# Fitting a minibinder to the helical face of a putative flagellar protein

The surface covered by this binder was a stretch of helices on a putative flagellar protein from Rhodobacterales. It offered aromatic and aliphatic side chains, bordered by charged and polar ones. The binder was a 75-residue miniprotein that met it with its third and fourth helices and a loop.

Target sequence, possibly one domain of the protein: MNSFAQAQRAYAPTQAPIKTARSTEYEVIARISHRMKRAMQQDDFPALAEALHENNKLWTTLAIDVGNPDNLLPDELRARIVYLADFTRQHSHKVMRKTETAVPLLEINAAILKGLKHEVSGK

Starting binder: MAKEKLSKEELEVINKIFESFGFSEEEKEEFIELYKKTDLSVEFLRALFAQVEENAEIVAEGGKEIMFEIFRLAV

This is the structural model for those sequences.
Amino acid sequence: MNSFAQAQRAYAPTQAPIKTARSTEYEVIARISHRMKRAMQQDDFPALAEALHENNKLWTTLAIDVGNPDNLLPDELRARIVYLADFTRQHSHKVMRKTETAVPLLEINAAILKGLKHEVSGK
Amino acid sequence: MAKEKLSKEELEVINKIFESFGFSEEEKEEFIELYKKTDLSVEFLRALFAQVEENAEIVAEGGKEIMFEIFRLAV
Repeated sequence: MNSFAQAQRAYAPTQAPIKTARSTEYEVIARISHRMKRAMQQDDFPALAEALHENNKLWTTLAIDVGNPDNLLPDELRARIVYLADFTRQHSHKVMRKTETAVPLLEINAAILKGLKHEVSGK
Repeated sequence: MAKEKLSKEELEVINKIFESFGFSEEEKEEFIELYKKTDLSVEFLRALFAQVEENAEIVAEGGKEIMFEIFRLAV
């Protein structure tokens, strides 16, 4: 069930995979998350700062999209994403000041990826 | 990936949250069961609690709802 790579493979033996809007978001979030994690593991603060900036832009885009009155997502879910974007921005500030680690940011992204994987898996 | 038991450290942080936001016994049971369904670490729990607390204008009812909403998303 958690094997998202199978759902995202470009080719299956009997079917061509269909890329969805959620699968594209999954790839972007995963890439940024891996960059933050690598920078943390290498204790490479300039690389971490760059990844944090990209993560903030991602979450700002997500928050703008759910704030659009034409957005069809339930109001409850929209509010969650807006708050998480604000949390991400504030926590990134603390990481830049070196008073917190990026671990909570990685965990938020992982939770979003889990939800996106579930939606793409289509059960 | 759901947790079977909470660690001593997790229980300590959660109890501080309960005290700070004035959870009822029903709310405590709901939050613990919700948190156990997530993969979120005690470090995340601390970081979230600290930021909800720092935004004091939303502490009372808003703070409880934010805590529940975020953990519901992570399930």

All structures and all effects on binding described here came from computation, not experiment. A script chose the replacements, making each on the baseline, meaning the best design up to that point. A replacement was carried forward only if its variant became the new baseline.

## 1. Lysine 37

Replacing K with S at position 37 was predicted to leave binding comparable. Neither residue kept a steady contact with the target from this spot in the binder's second helix. Elsewhere, a backbone hydrogen bond between binder E69 and target R80 disappeared, apparently at little cost. The starting design remained the baseline.

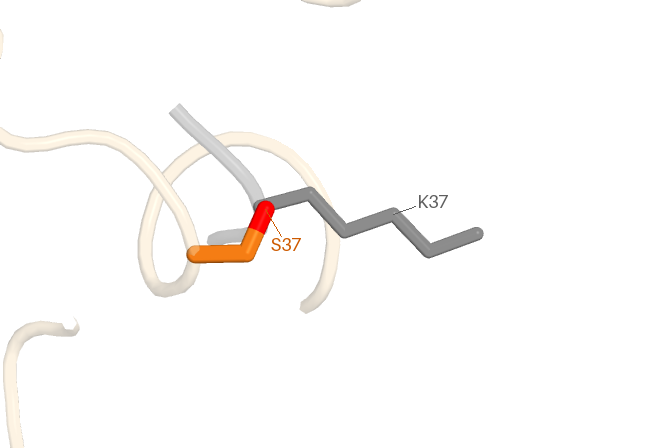
K to S at position 37, with the old side chain gray and the new one orange; target residues, blue in these close-ups, are too distant to appear here. Here and below, any dashes link polar atoms that lie close in one sampled model; some don't hold up in repeat predictions, and the text doesn't count them.

## 2. Phenylalanine 44

For F to H at position 44, the predicted outcome was a loss against the baseline. F44, in the third helix, had rested against the target's F87, P104 and I108, while the histidine variant could not be placed on the target with confidence. Histidine keeps a flat ring but is smaller and more polar, probably a poor match for such oily neighbors.

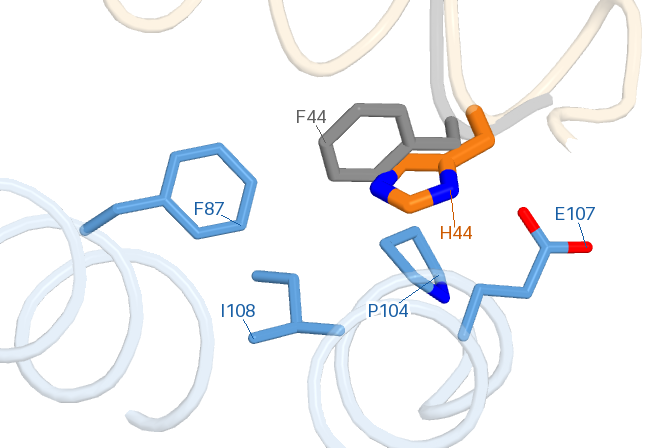
F to H at position 44, overlaid on the earlier design's pose, with target F87, P104, E107 and I108.

## 3. Glutamate 69

Changing E to R at position 69 probably impaired binding, according to the model. E69, in the fourth helix, had lain against target R80 and shared a backbone hydrogen bond with it. The variant had no reliable pose. A plausible reading is that the target's positive arginine was better served by an acidic neighbor than by another arginine.

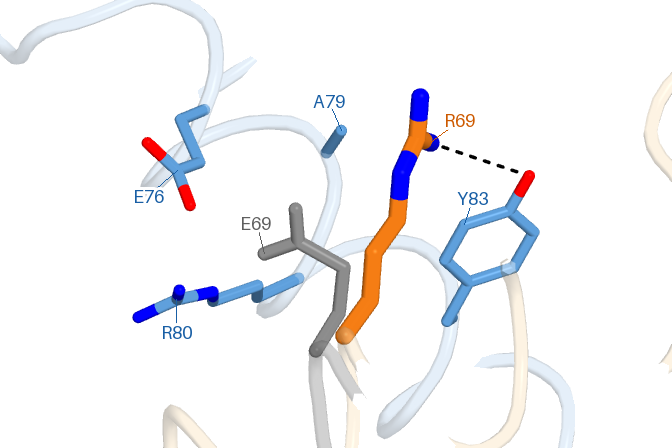
E to R at position 69, with target E76, A79, R80 and Y83.

## 4. Glutamate 69

Next to the baseline, the variant with E to I at position 69 was predicted to bind worse. Its placement was also uncertain, with nothing dependable in place of the contact with target R80. Isoleucine is uncharged, so repulsion could not explain both results here. What the two replacements shared was the removal of glutamate, whose charge and flexibility may have suited R80.

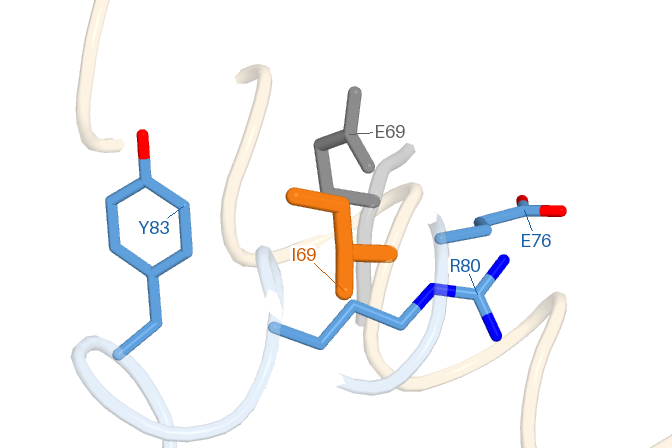
E to I at position 69, with target E76, R80 and Y83.

## 5. Asparagine 55

With N to L at position 55, the modelled interaction lost strength against the baseline. N55, in the third helix, had only grazed target Q90, and the leucine variant gave no trustworthy arrangement. Leucine cannot offer a side-chain hydrogen bond to a glutamine, but so faint an original contact did not really explain the loss.

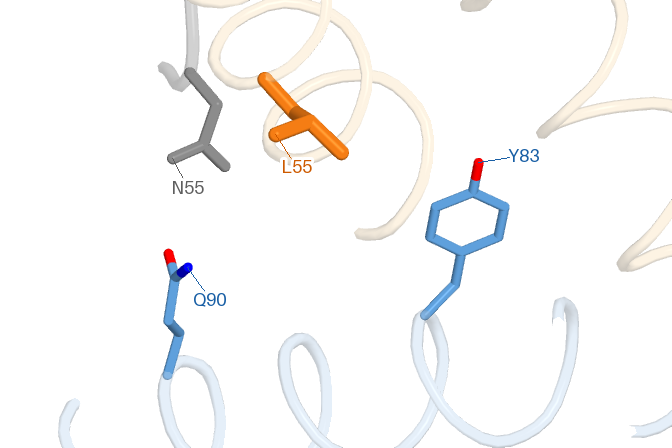
N to L at position 55, with target Y83 and Q90.

## 6. Glutamate 43

Replacing E with Y at position 43 was predicted to make binding better. In the third helix, E43 had hydrogen-bonded to target T101 and touched V103 and P104. Tyrosine kept only the contact with V103. An aromatic ring may cover a valine more comfortably than a charged carboxylate does, although the shorter set of contacts did not itself explain the gain. The Y43 variant became the baseline.

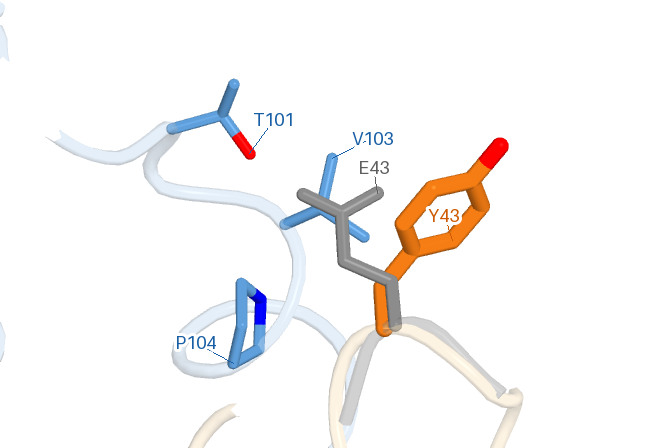
E to Y at position 43, with target T101, V103 and P104.

## 7. Leucine 40

For L to K at position 40, the computed outcome was a large loss. L40, in the loop before the third helix, had leaned on target E107, and the lysine variant found no convincing pose. Lysine beside glutamate might look like a ready salt bridge. However, the target's I108 and A111 were also nearby, so the leucine was perhaps useful as nonpolar cover.

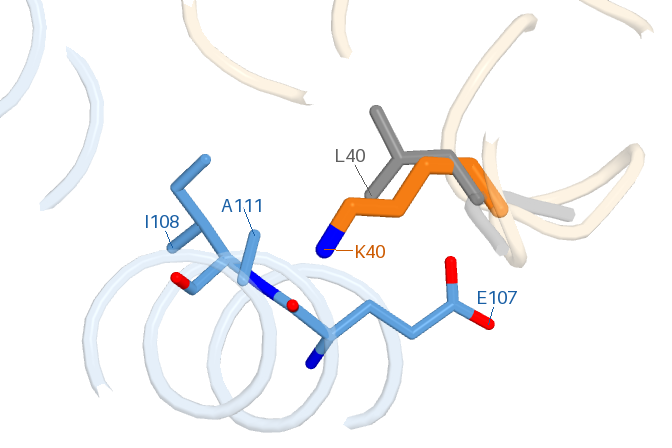
L to K at position 40, overlaid on the earlier design's pose, with target E107, I108 and A111.

## 8. Leucine 48

Changing L to K at position 48 probably impaired binding severely, by the model's estimate. L48, in the third helix, had sat against target F87, whereas the variant's position was left unresolved. Burying a charge beside that ring would be costly, and lysine may also have disturbed the packing of the binder's own helices.

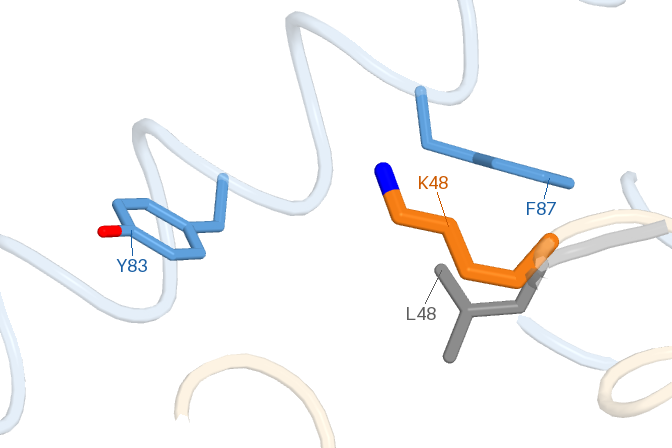
L to K at position 48, with target Y83 and F87.

## 9. Isoleucine 66

Compared with the baseline, the variant with I to T at position 66 was expected to bind far worse. I66, in the fourth helix, had met the ring of target Y83. With threonine, no clear binding geometry emerged. Both residues branch close to the backbone, so the likely trouble was threonine's smaller size and polar hydroxyl.

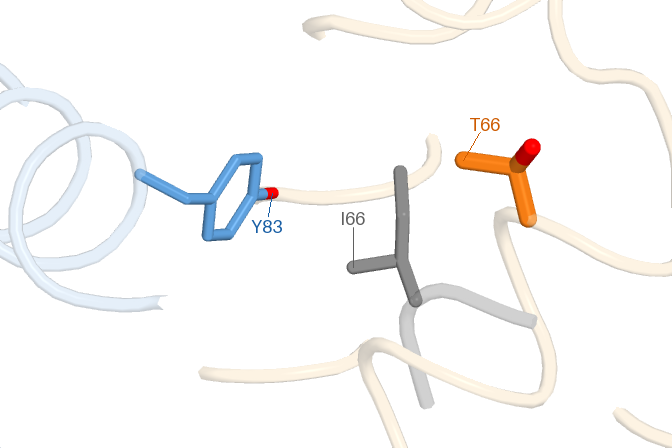
I to T at position 66, overlaid on the earlier design's pose, with target Y83.

## 10. Isoleucine 70

With I to M at position 70, the predicted interaction weakened. One helical turn beyond position 66, I70 had nestled against the target's R80, Y83 and L84. The methionine variant could not be confidently positioned. Since both side chains are hydrophobic, the result suggested that isoleucine's compact, branched shape mattered as well.

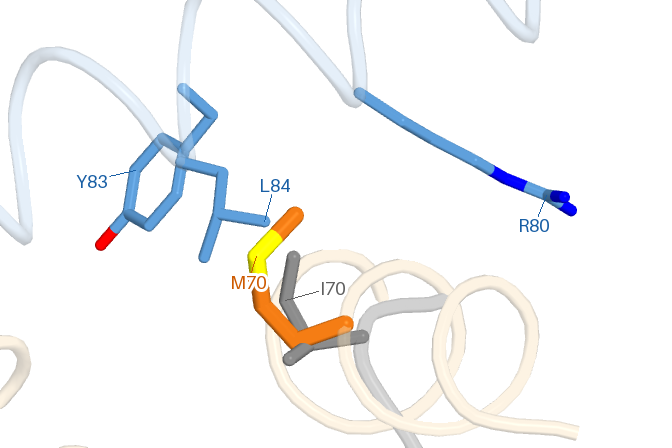
I to M at position 70, with target R80, Y83 and L84.

## 11. Leucine 73

Replacing L with A at position 73 was predicted to make binding much poorer. L73, farther along the fourth helix, had reached the target's L77, R80 and L84, and the alanine variant lacked a dependable pose. A lone methyl group probably left too much of that space unfilled. The baseline still differed from the start only by Y43.

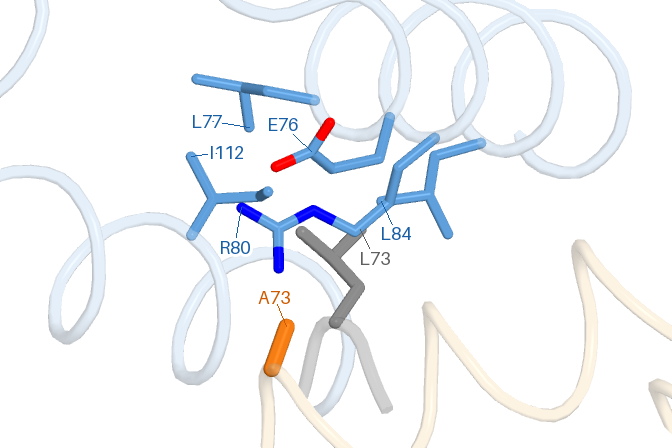
L to A at position 73, with target E76, L77, R80, L84 and I112.

## 12. Glutamine 51

For Q to H at position 51, the predicted outcome was a large gain. From the third helix, Q51 had touched target F87 and Q90. Histidine kept both and added Y83 and D86. Its flat ring with polar nitrogens plausibly suited a site that was part aromatic and part polar.

Elsewhere, binder N55 gained a hydrogen bond to target Q90, while binder E69 came close to the like charge of target E76, a potentially unfavorable pairing. This variant, carrying Y43 and H51, became the baseline.

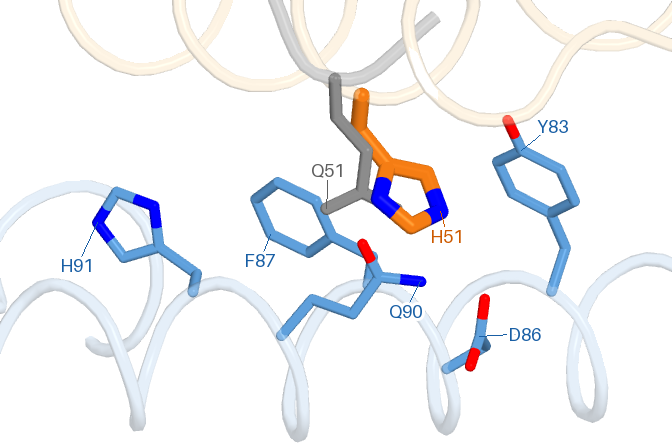
Q to H at position 51, with target Y83, D86, F87, Q90 and H91.

## 13. Histidine 51

Changing H to N at position 51 probably impaired binding, the calculation indicated. Asparagine still touched target F87 and formed a hydrogen bond to Q90, but gave up Y83 and D86. Neither that bond nor the end of the close approach between binder E69 and target E76 was enough to compensate. Histidine had now outranked both amides, suggesting that the ring's broader coverage was what counted. H51 stayed.

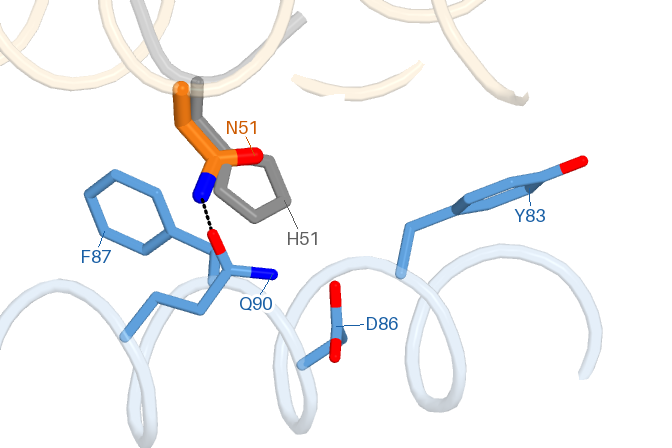
H to N at position 51, with target Y83, D86, F87 and Q90.

## 14. Phenylalanine 44

Next to the baseline, the variant with F to I at position 44 was predicted to bind far worse. Isoleucine kept target I108 and picked up E107, but lost F87 and P104. Binder L48 gained a contact with F87 without rescuing the result. Taken with the histidine variant, this implied that neither a ring nor hydrophobicity was enough alone, and that phenylalanine fitted by being a large, nonpolar ring.

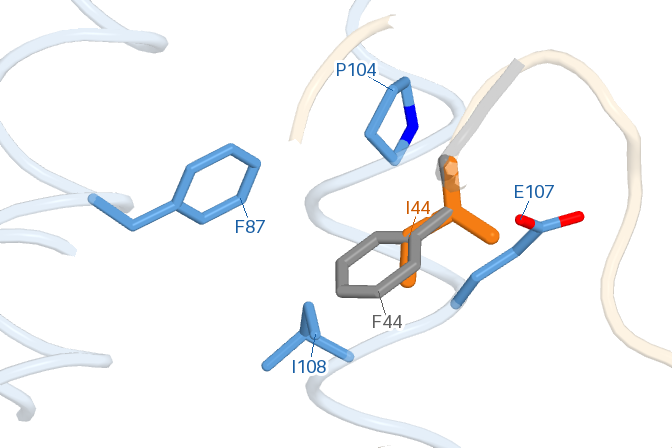
F to I at position 44, with target F87, P104, E107 and I108.

## 15. Leucine 73

With L to F at position 73, the modelled interaction lost a great deal of strength. In this baseline, L73 only brushed the target's R80, L84 and I112. Phenylalanine pressed against all three and L77 too, so the contacts alone would have suggested a gain. The rigid ring may have crowded the site. With alanine also faring badly, the position seemed to prefer an intermediate size.

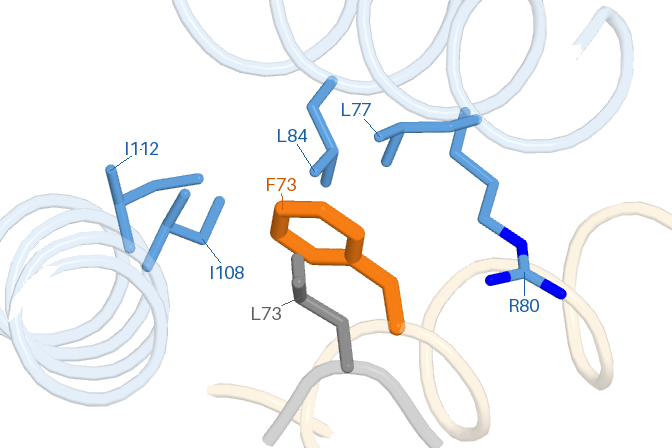
L to F at position 73, with target L77, R80, L84, I108 and I112.

## 16. Methionine 1

Replacing M with N at position 1 was predicted to make binding better. Neither residue held a steady contact with the target from the loop at the binder's N terminus, so the interface offered no explanation. The N1 variant became the baseline.

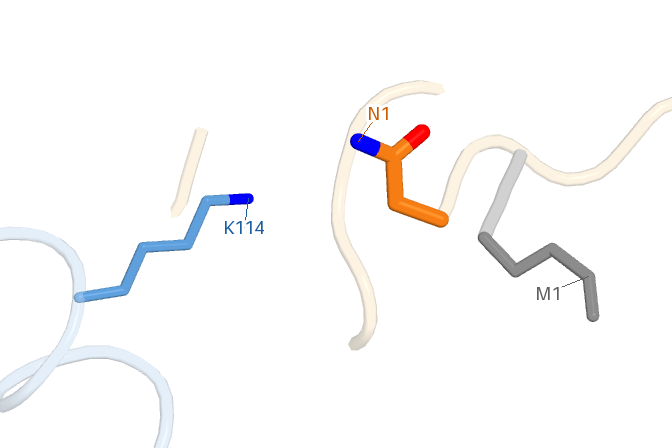
M to N at position 1, with target K114.

## The resulting design

The best design combined three replacements: M to N at position 1, E to Y at position 43 and Q to H at position 51. It was predicted to bind far better than the start, with a confidently modelled interface.

Final binder: NAKEKLSKEELEVINKIFESFGFSEEEKEEFIELYKKTDLSVYFLRALFAHVEENAEIVAEGGKEIMFEIFRLAV

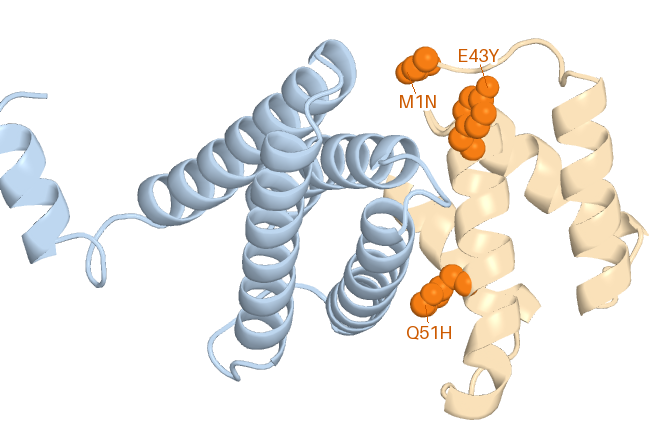
The whole final complex, with the target pale blue, the binder pale orange and the side chains that differ from the start as orange spheres.

## What this target wants

The predictions favored a closely fitted hydrophobic center. Binder position 44 did best with phenylalanine against target F87, P104 and I108. Binder I66, I70 and L73 supplied medium-sized, branched side chains along the target's Y83, R80, L84, L77 and I112. Leucine was also preferred to lysine at binder positions 40 and 48, even though L48 made no steady target contact in the final model.

Around that center, the predictions favored histidine at binder position 51, spanning target Y83, D86, F87 and Q90, and tyrosine at 43, against target V103. They also supported keeping binder N55 beside target Q90 and binder E69 beside target R80. In the final model, binder D39 and E54 formed salt bridges with target K114 and K94, respectively, and binder S41 hydrogen-bonded to target E107, though none of these was varied.

The changes to avoid, on these predictions, were putting charged or polar side chains at the hydrophobic positions, shrinking or enlarging L73, and giving up the rings at 44 and 51 for an aliphatic chain or a small amide.